The target is a bacterial protein annotated as a probable transcriptional regulator. Its binding site is largely helical, with hydrophobic patches bordered by several arginines.

Target sequence: MAQTDKHYFGTLLAQTSRAWRAELDRRLSHLGLSQARWLVLLHLARHRDSPTQRELAQSVGVEGPTLARLLDGLESQGLVRRLAVAEDRRAKHIVLTPKADVLIADIEAIAASVRNDVLTGIDESEQALCQQVLLRILANLENR

The starting design is a 64-residue minibinder with two helices: SRSKFRYKLIDYLVEFDNAEAKYERLVEEAEEGGPDDDIEDAIEDAFLDVIYYAVLVLSALLNL

Every structure here is modelled, and each effect on binding comes from a calculation rather than an experiment. Each candidate is compared with its parent, the best design so far. Mutations are always in the binder, and the residues they contact belong to the target.

## Candidate 1

Leu26Ala/Leu48Glu/Tyr52Phe alters two contacts: Leu48 lies against target Arg144, while Tyr52 touches Leu138 and Leu141 and hydrogen-bonds to Glu142. Leu26 has no steady partner. The predicted effect is negative, and no reliable pose emerges. Losing the tyrosine hydroxyl or the leucine packing could contribute.

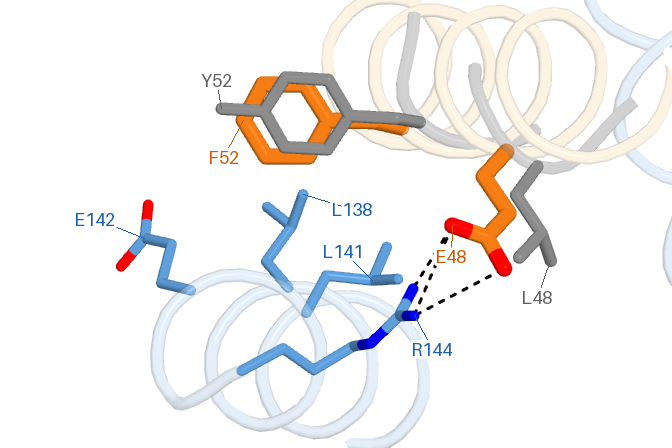
Tyr52Phe and Leu48Glu (old side chains gray, new ones orange) beside target Leu138, Leu141, Glu142 and Arg144 (blue). Here and below, any dashes link polar atoms that lie close in one sampled model; some don't hold up in repeat predictions, and the text doesn't count them.

## Candidate 2

In Asp11Tyr/Ile51Phe/Asn63Gln, the main contact at stake is Ile51 on target Gly10. Asn63 grazes Gln131, and Asp11 has no regular partner. The modelled interface deteriorates. The binder cannot be placed confidently, but phenylalanine may be too bulky for the close approach to Gly10.

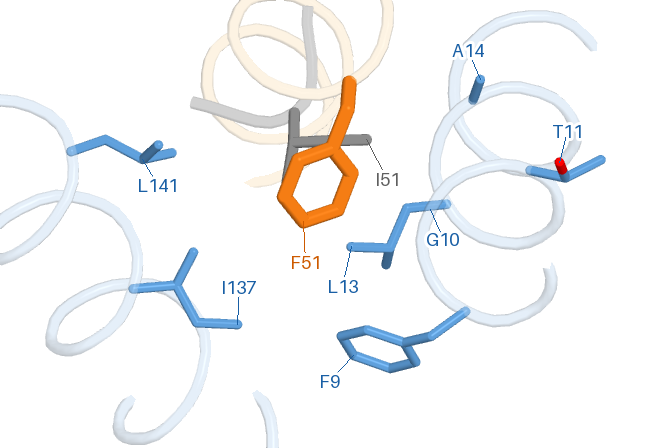
Ile51Phe among target Gly10, Leu13, Ala14 and Leu141.

## Candidate 3

Leu13Gln/Ala54Leu replaces binder Leu13, which rests on target Arg21, and Ala54, which brushes target Leu13, Ala14 and Ser17. Predicted affinity is far lower, with no dependable pose. One possibility is that leucine at 54 crowds the target helix.

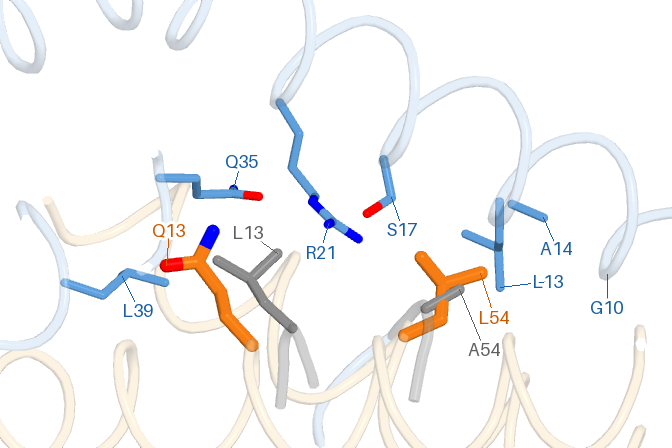
Ala54Leu and Leu13Gln near target Leu13, Ala14, Ser17 and Arg21.

## Candidate 4

Tyr7Asp/Leu13Ser/Ile51Val shrinks side chains that touch target Arg46, Arg21 and Gly10, respectively. The modelled interface improves greatly, and this becomes the parent. Asp7 hydrogen-bonds to His47 and Ser13 to Arg21, while Val51 meets Gly10 and Leu141. Binder Val57 also gains contact with Ser17 and Arg21. Smaller side chains may let the helices settle closer, though no single mutation can take the credit.

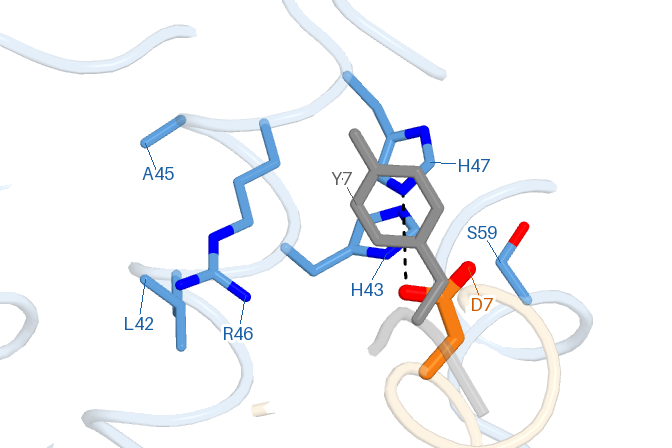
Tyr7Asp near target His43, Arg46 and His47.

## Candidate 5

Glu20Asn/Leu48Phe changes a glutamate salt-bridged to target Arg18 and a leucine lying on Leu141 and Arg144. The pair is computed to be unfavorable. Phe48 keeps the same partners, whereas Asn20 offers Arg18 only a hydrogen bond, so the lost charge pairing is the likelier cost.

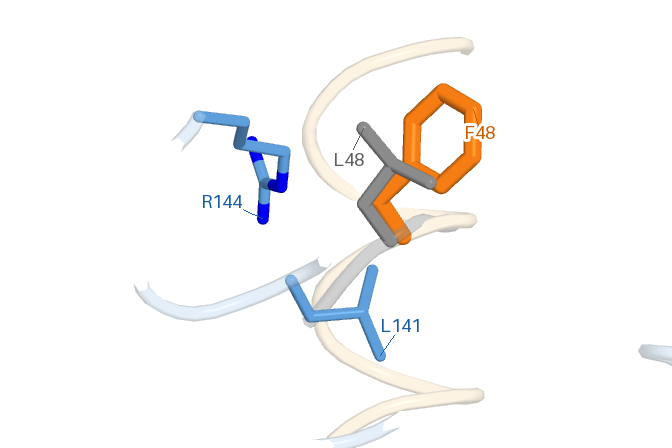
Leu48Phe beside target Leu141 and Arg144.

## Candidate 6

Next comes Phe16Gln/Leu64Phe. Phe16 touches target Ala14 and Arg18, while the terminal Leu64 contacts Leu24, Trp38, Leu42 and Ala111, its backbone hydrogen-bonding to Arg46. Predicted affinity is higher, and both mutations carry forward. Gln16 hydrogen-bonds to Ser17 and Arg21, Phe64 lies on Glu108 and Ala111, and binder Arg6 gains a salt bridge to Glu108. Either the new polar bonds or the shifted terminus could be responsible.

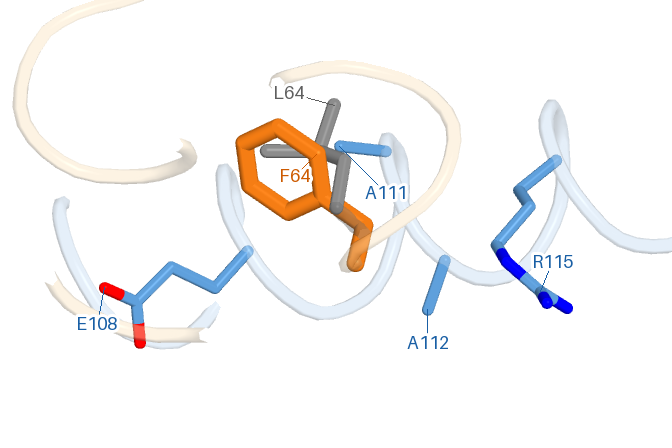
Leu64Phe near target Glu108 and Ala111, with the old binder overlaid on the new pose.

## Candidate 7

Ile10Lys/Leu56Ile alters Ile10, which sits against target Trp38, Leu39 and Leu42, and Leu56, against Leu138. This candidate is predicted to bind much more weakly. Ile56 retains its partner, but Lys10 keeps only Leu39. A charged group probably suits this hydrophobic patch poorly, since burying it means shedding water.

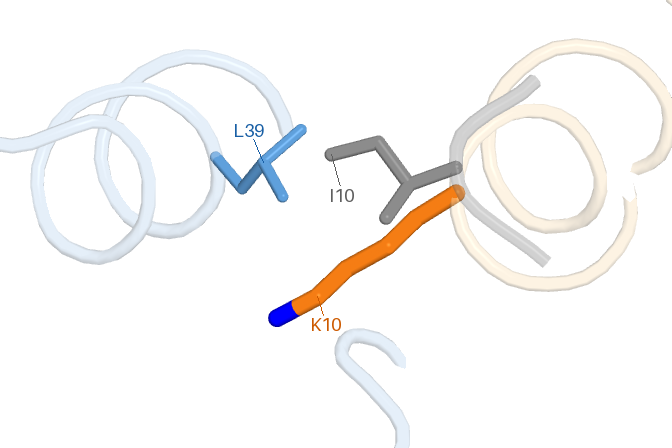
Ile10Lys beside target Leu39, with the old binder overlaid on the new pose.

## Candidate 8

Gln16Phe/Glu32Asp exchanges the glutamine bonded to target Ser17 and Arg21, plus a glutamate with no steady contact. Predicted affinity is essentially unchanged, so the parent stays. Phe16 covers Ala14, Ser17 and Arg18, and this packing may offset lost polar contacts, including binder Asp17's salt bridge to Arg21.

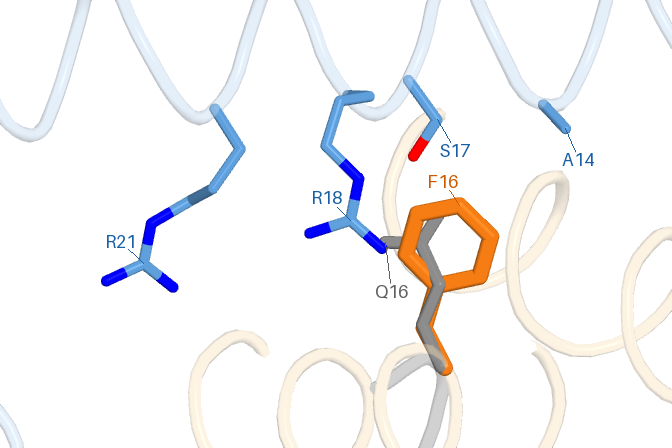
Gln16Phe among target Ala14, Ser17, Arg18 and Arg21.

## Candidate 9

In Lys8Phe/Val57Glu, the lysine has no lasting partner and the valine leans on target Arg21. The predicted effect is negative. Phe8 reaches Leu24, and Glu57 bonds to Ser17 and Arg21, but binder Gln16 loses Arg21 and Ile10 loses Trp38. The new contacts may displace more useful ones.

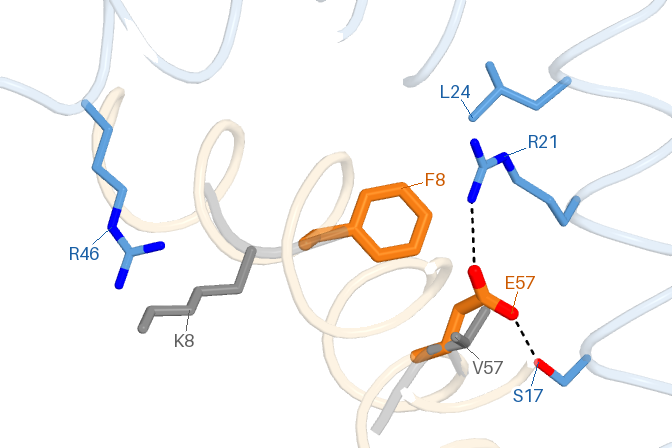
Val57Glu and Lys8Phe with target Ser17, Arg21, Leu24 and Arg46.

## Candidate 10

Asp7Arg/Leu62Phe replaces Asp7, now against target Arg46, and Leu62, which touches Trp20 and Leu119 and bonds through its backbone to Arg115. The modelled interface deteriorates. Arg7 only skims His43 and Ser59, while Phe62 gains neighbors but loses the backbone bond. That loss, or added positive charge near Arg46, may outweigh the extra packing.

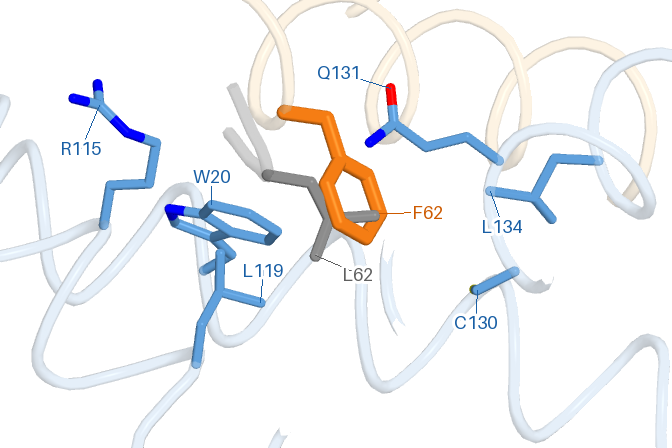
Leu62Phe among target Trp20, Arg115, Leu119 and Leu134.

## Candidate 11

Before Asp11Lys/Phe64Leu, Asp11 hydrogen-bonds to target His43 and pairs with Arg46, and Phe64 rests on Glu108 and Ala111. The candidate is predicted to bind more tightly and becomes the parent. Lys11 touches Gly61, while Leu64 returns to Leu24, Trp38 and Leu42 and regains its backbone bond to Arg46. Refilling that hydrophobic patch plausibly helps, although the two effects cannot be separated.

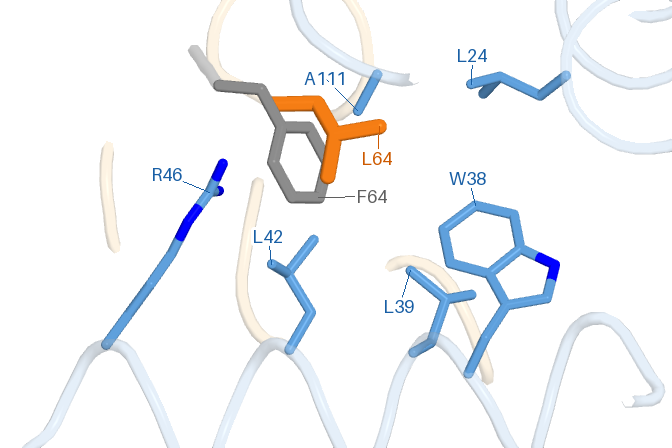
Phe64Leu near target Leu24, Trp38, Leu42 and Arg46, with the old binder overlaid on the new pose.

## Candidate 12

Leu48Arg/Ser59Leu changes a leucine on target Leu141 and Arg144 and a serine just reaching Leu134 and Leu138. The predicted effect is neutral, and neither is kept. Arg48 adds a hydrogen bond to Leu141's backbone, and Leu59 meets Leu134 and Leu135. These gains may be cancelled at Arg144, which now faces a like charge and loses its salt bridge with binder Asp49.

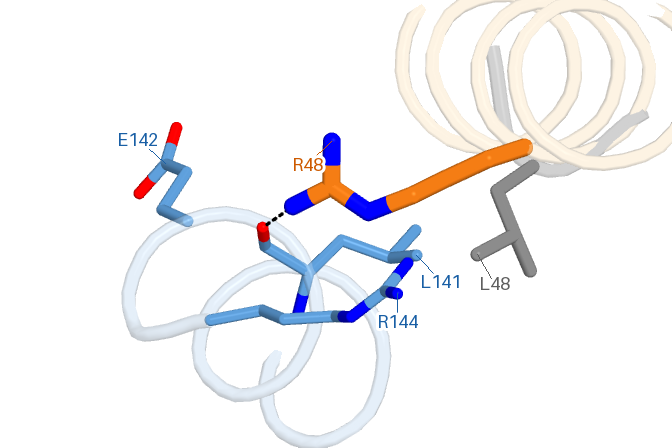
Leu48Arg beside target Leu141, Glu142 and Arg144.

## Candidate 13

Lys11Leu/Leu56Ala swaps residues touching target Gly61 and Leu138, respectively. The modelled interface holds level, leaving the parent in place. Leu11 still meets Gly61, while Ala56 scarcely reaches Leu138. Neither the charge at 11 nor the bulk at 56 appears essential.

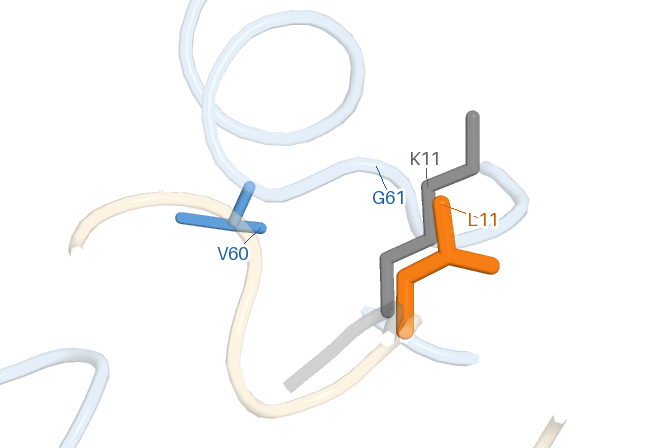
Lys11Leu beside target Val60 and Gly61.

## Candidate 14

Arg6Asn/Lys11Arg/Ala54Lys involves Arg6, close to the similarly charged target Arg46, along with Lys11 on Gly61 and Ala54 on Ala14. The combination is computed to be strongly unfavorable, and its pose is uncertain. As in candidate 3, a larger residue at 54 may obstruct the target helix, though neither candidate isolates it.

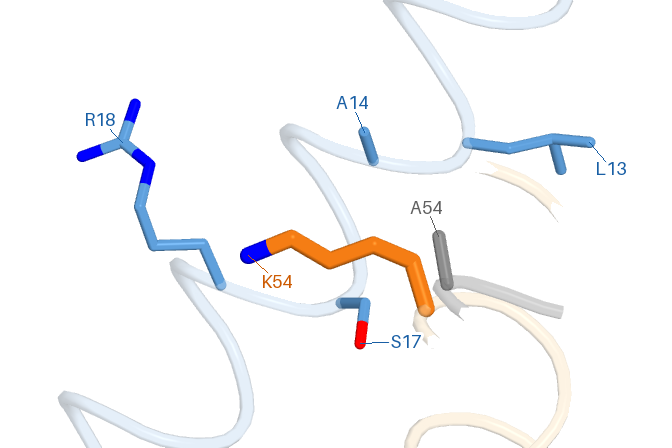
Ala54Lys near target Leu13, Ala14, Ser17 and Arg18.

## Candidate 15

Leu48Ala/Leu56Arg replaces two leucines, the first on target Leu141 and Arg144, the second on Leu138. Predicted affinity is lower. Ala48 keeps only Arg144, while Arg56 retains Leu138 and adds a salt bridge to Glu142. That bridge may not repay the packing lost at Leu141.

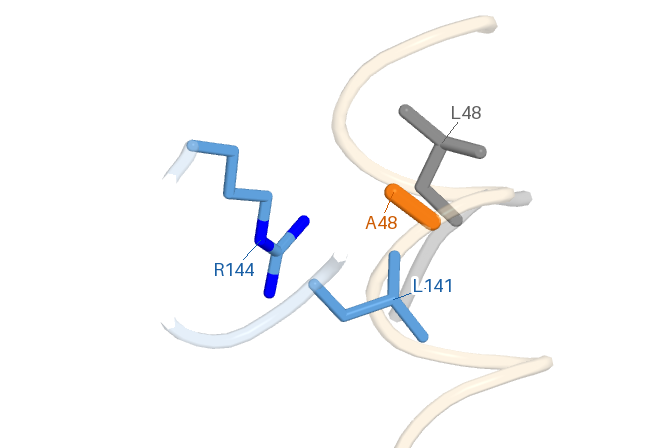
Leu48Ala beside target Leu141 and Arg144.

## Candidate 16

Phe47Tyr/Tyr52Leu/Leu64Trp spans three patches: Phe47 touches target His7 and Gly10, Tyr52 engages Leu138, Leu141 and Glu142, and Leu64 sits by Leu24, Trp38 and Leu42. Predicted affinity is about the same, and the parent remains. Leu52 keeps only Leu141, but Tyr47 hydrogen-bonds to Gly10's backbone, and Trp64 spreads over Trp38, Leu39, Leu42 and Ala111 while bonding to Glu108. Gains and losses seem to balance.

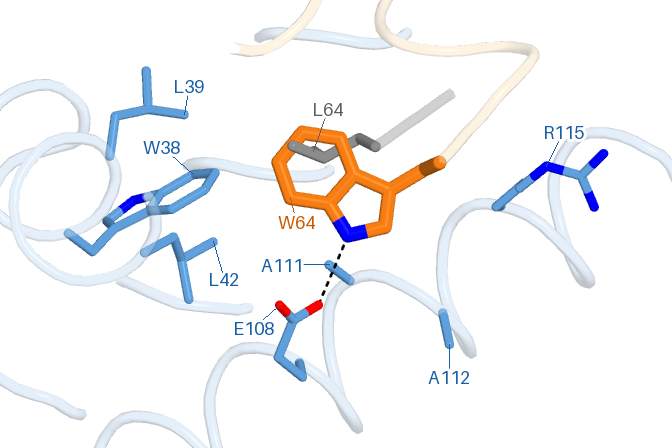
Leu64Trp among target Trp38, Leu39, Leu42, Glu108 and Ala111.

## Candidate 17

Lys8Asp/Ser13Leu/Gln16Phe exchanges three hydrogen-bonding residues. Lys8 bonds to the backbone of target Gln58 and Ser59, Ser13 to Arg21, and Gln16 to Ser17 and Arg21. The modelled interface deteriorates sharply. Asp8 has no stable partner, Leu13 rests on Arg21 and Leu39, and Phe16 on Ala14 and Arg18. Since candidate 8 tolerates Phe16, the bonds lost at 8 and 13 are the stronger suspects.

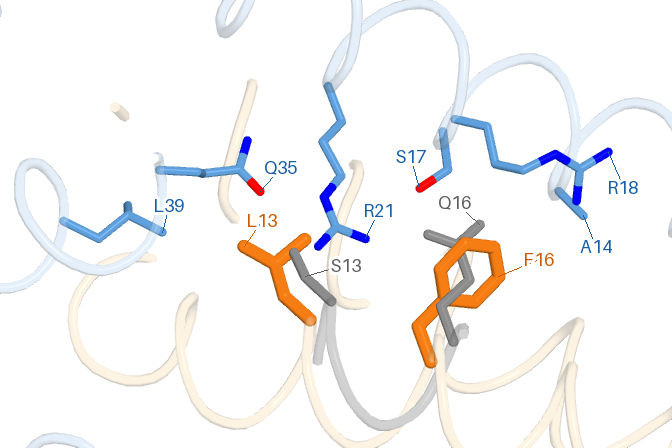
Gln16Phe and Ser13Leu near target Ala14, Arg18, Arg21 and Leu39.

## Candidate 18

Gln16Tyr/Asp49Gln alters the glutamine bonded to target Ser17 and Arg21 and the aspartate paired with Arg144. The computed effect is negligible, so the parent stands. Tyr16 touches Ala14 and hydrogen-bonds to Arg18, while Gln49 makes no consistent contact. The salt bridge may be dispensable, or the tyrosine may compensate.

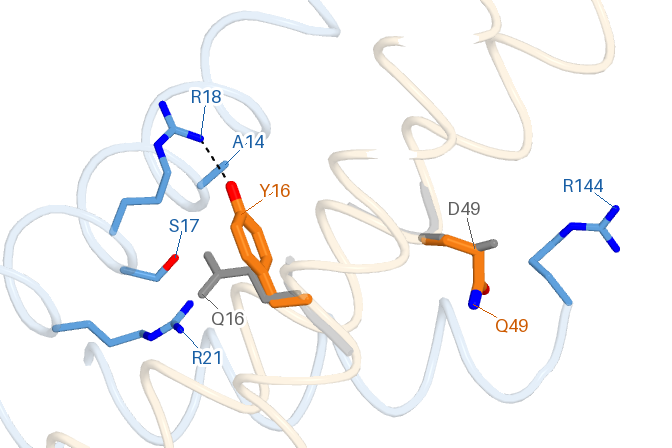
Gln16Tyr and Asp49Gln with target Ala14, Arg18, Arg21 and Arg144.

## What the predictions favor

Candidate 11 is the best overall and is predicted to bind far more tightly than the start, in a confidently modelled pose. It carries Tyr7Asp/Asp11Lys/Leu13Ser/Phe16Gln/Ile51Val, with position 64 back at leucine.

Final sequence: SRSKFRDKLIKYSVEQDNAEAKYERLVEEAEEGGPDDDIEDAIEDAFLDVVYYAVLVLSALLNL

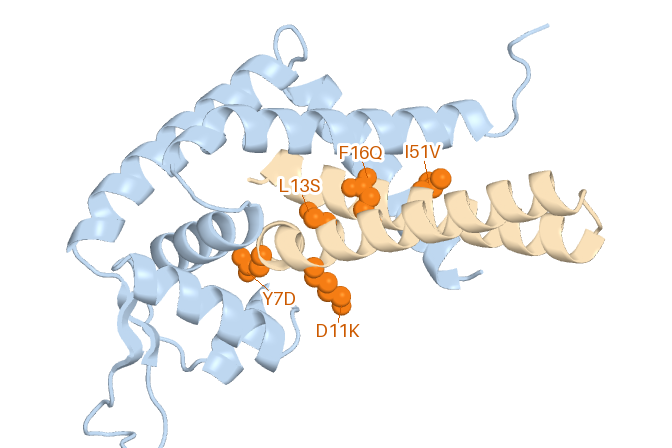
The final complex, with the target pale blue, the binder pale orange and side chains that differ from the start as orange spheres.

Because the mutations come in groups, preferences at single positions are inferences. The predictions favor a hydrophobic face on the binder's second helix: Leu48, Tyr52 and Val55 along target Leu134, Leu138 and Leu141, and Leu58, Leu61 and Leu62 around target Trp20. Binder Ile10 and Leu64 cover the patch around target Trp38, Leu39 and Leu42, while compact Val51 and Ala54 fit opposite target Gly10 and Ala14.

On the first helix, they favor polar partners: Ser13 and Asp17 for target Arg21, Glu20 for Arg18, Asp7 for His47, and Lys8 for the backbone of Gln58 and Ser59. Binder positions 11 and 16 accept several kinds of side chain. The changes to avoid, by these predictions, are bulk at 51 or 54, positive charge at 7 or 10, and loss of the polar contacts at 8, 13 and 20.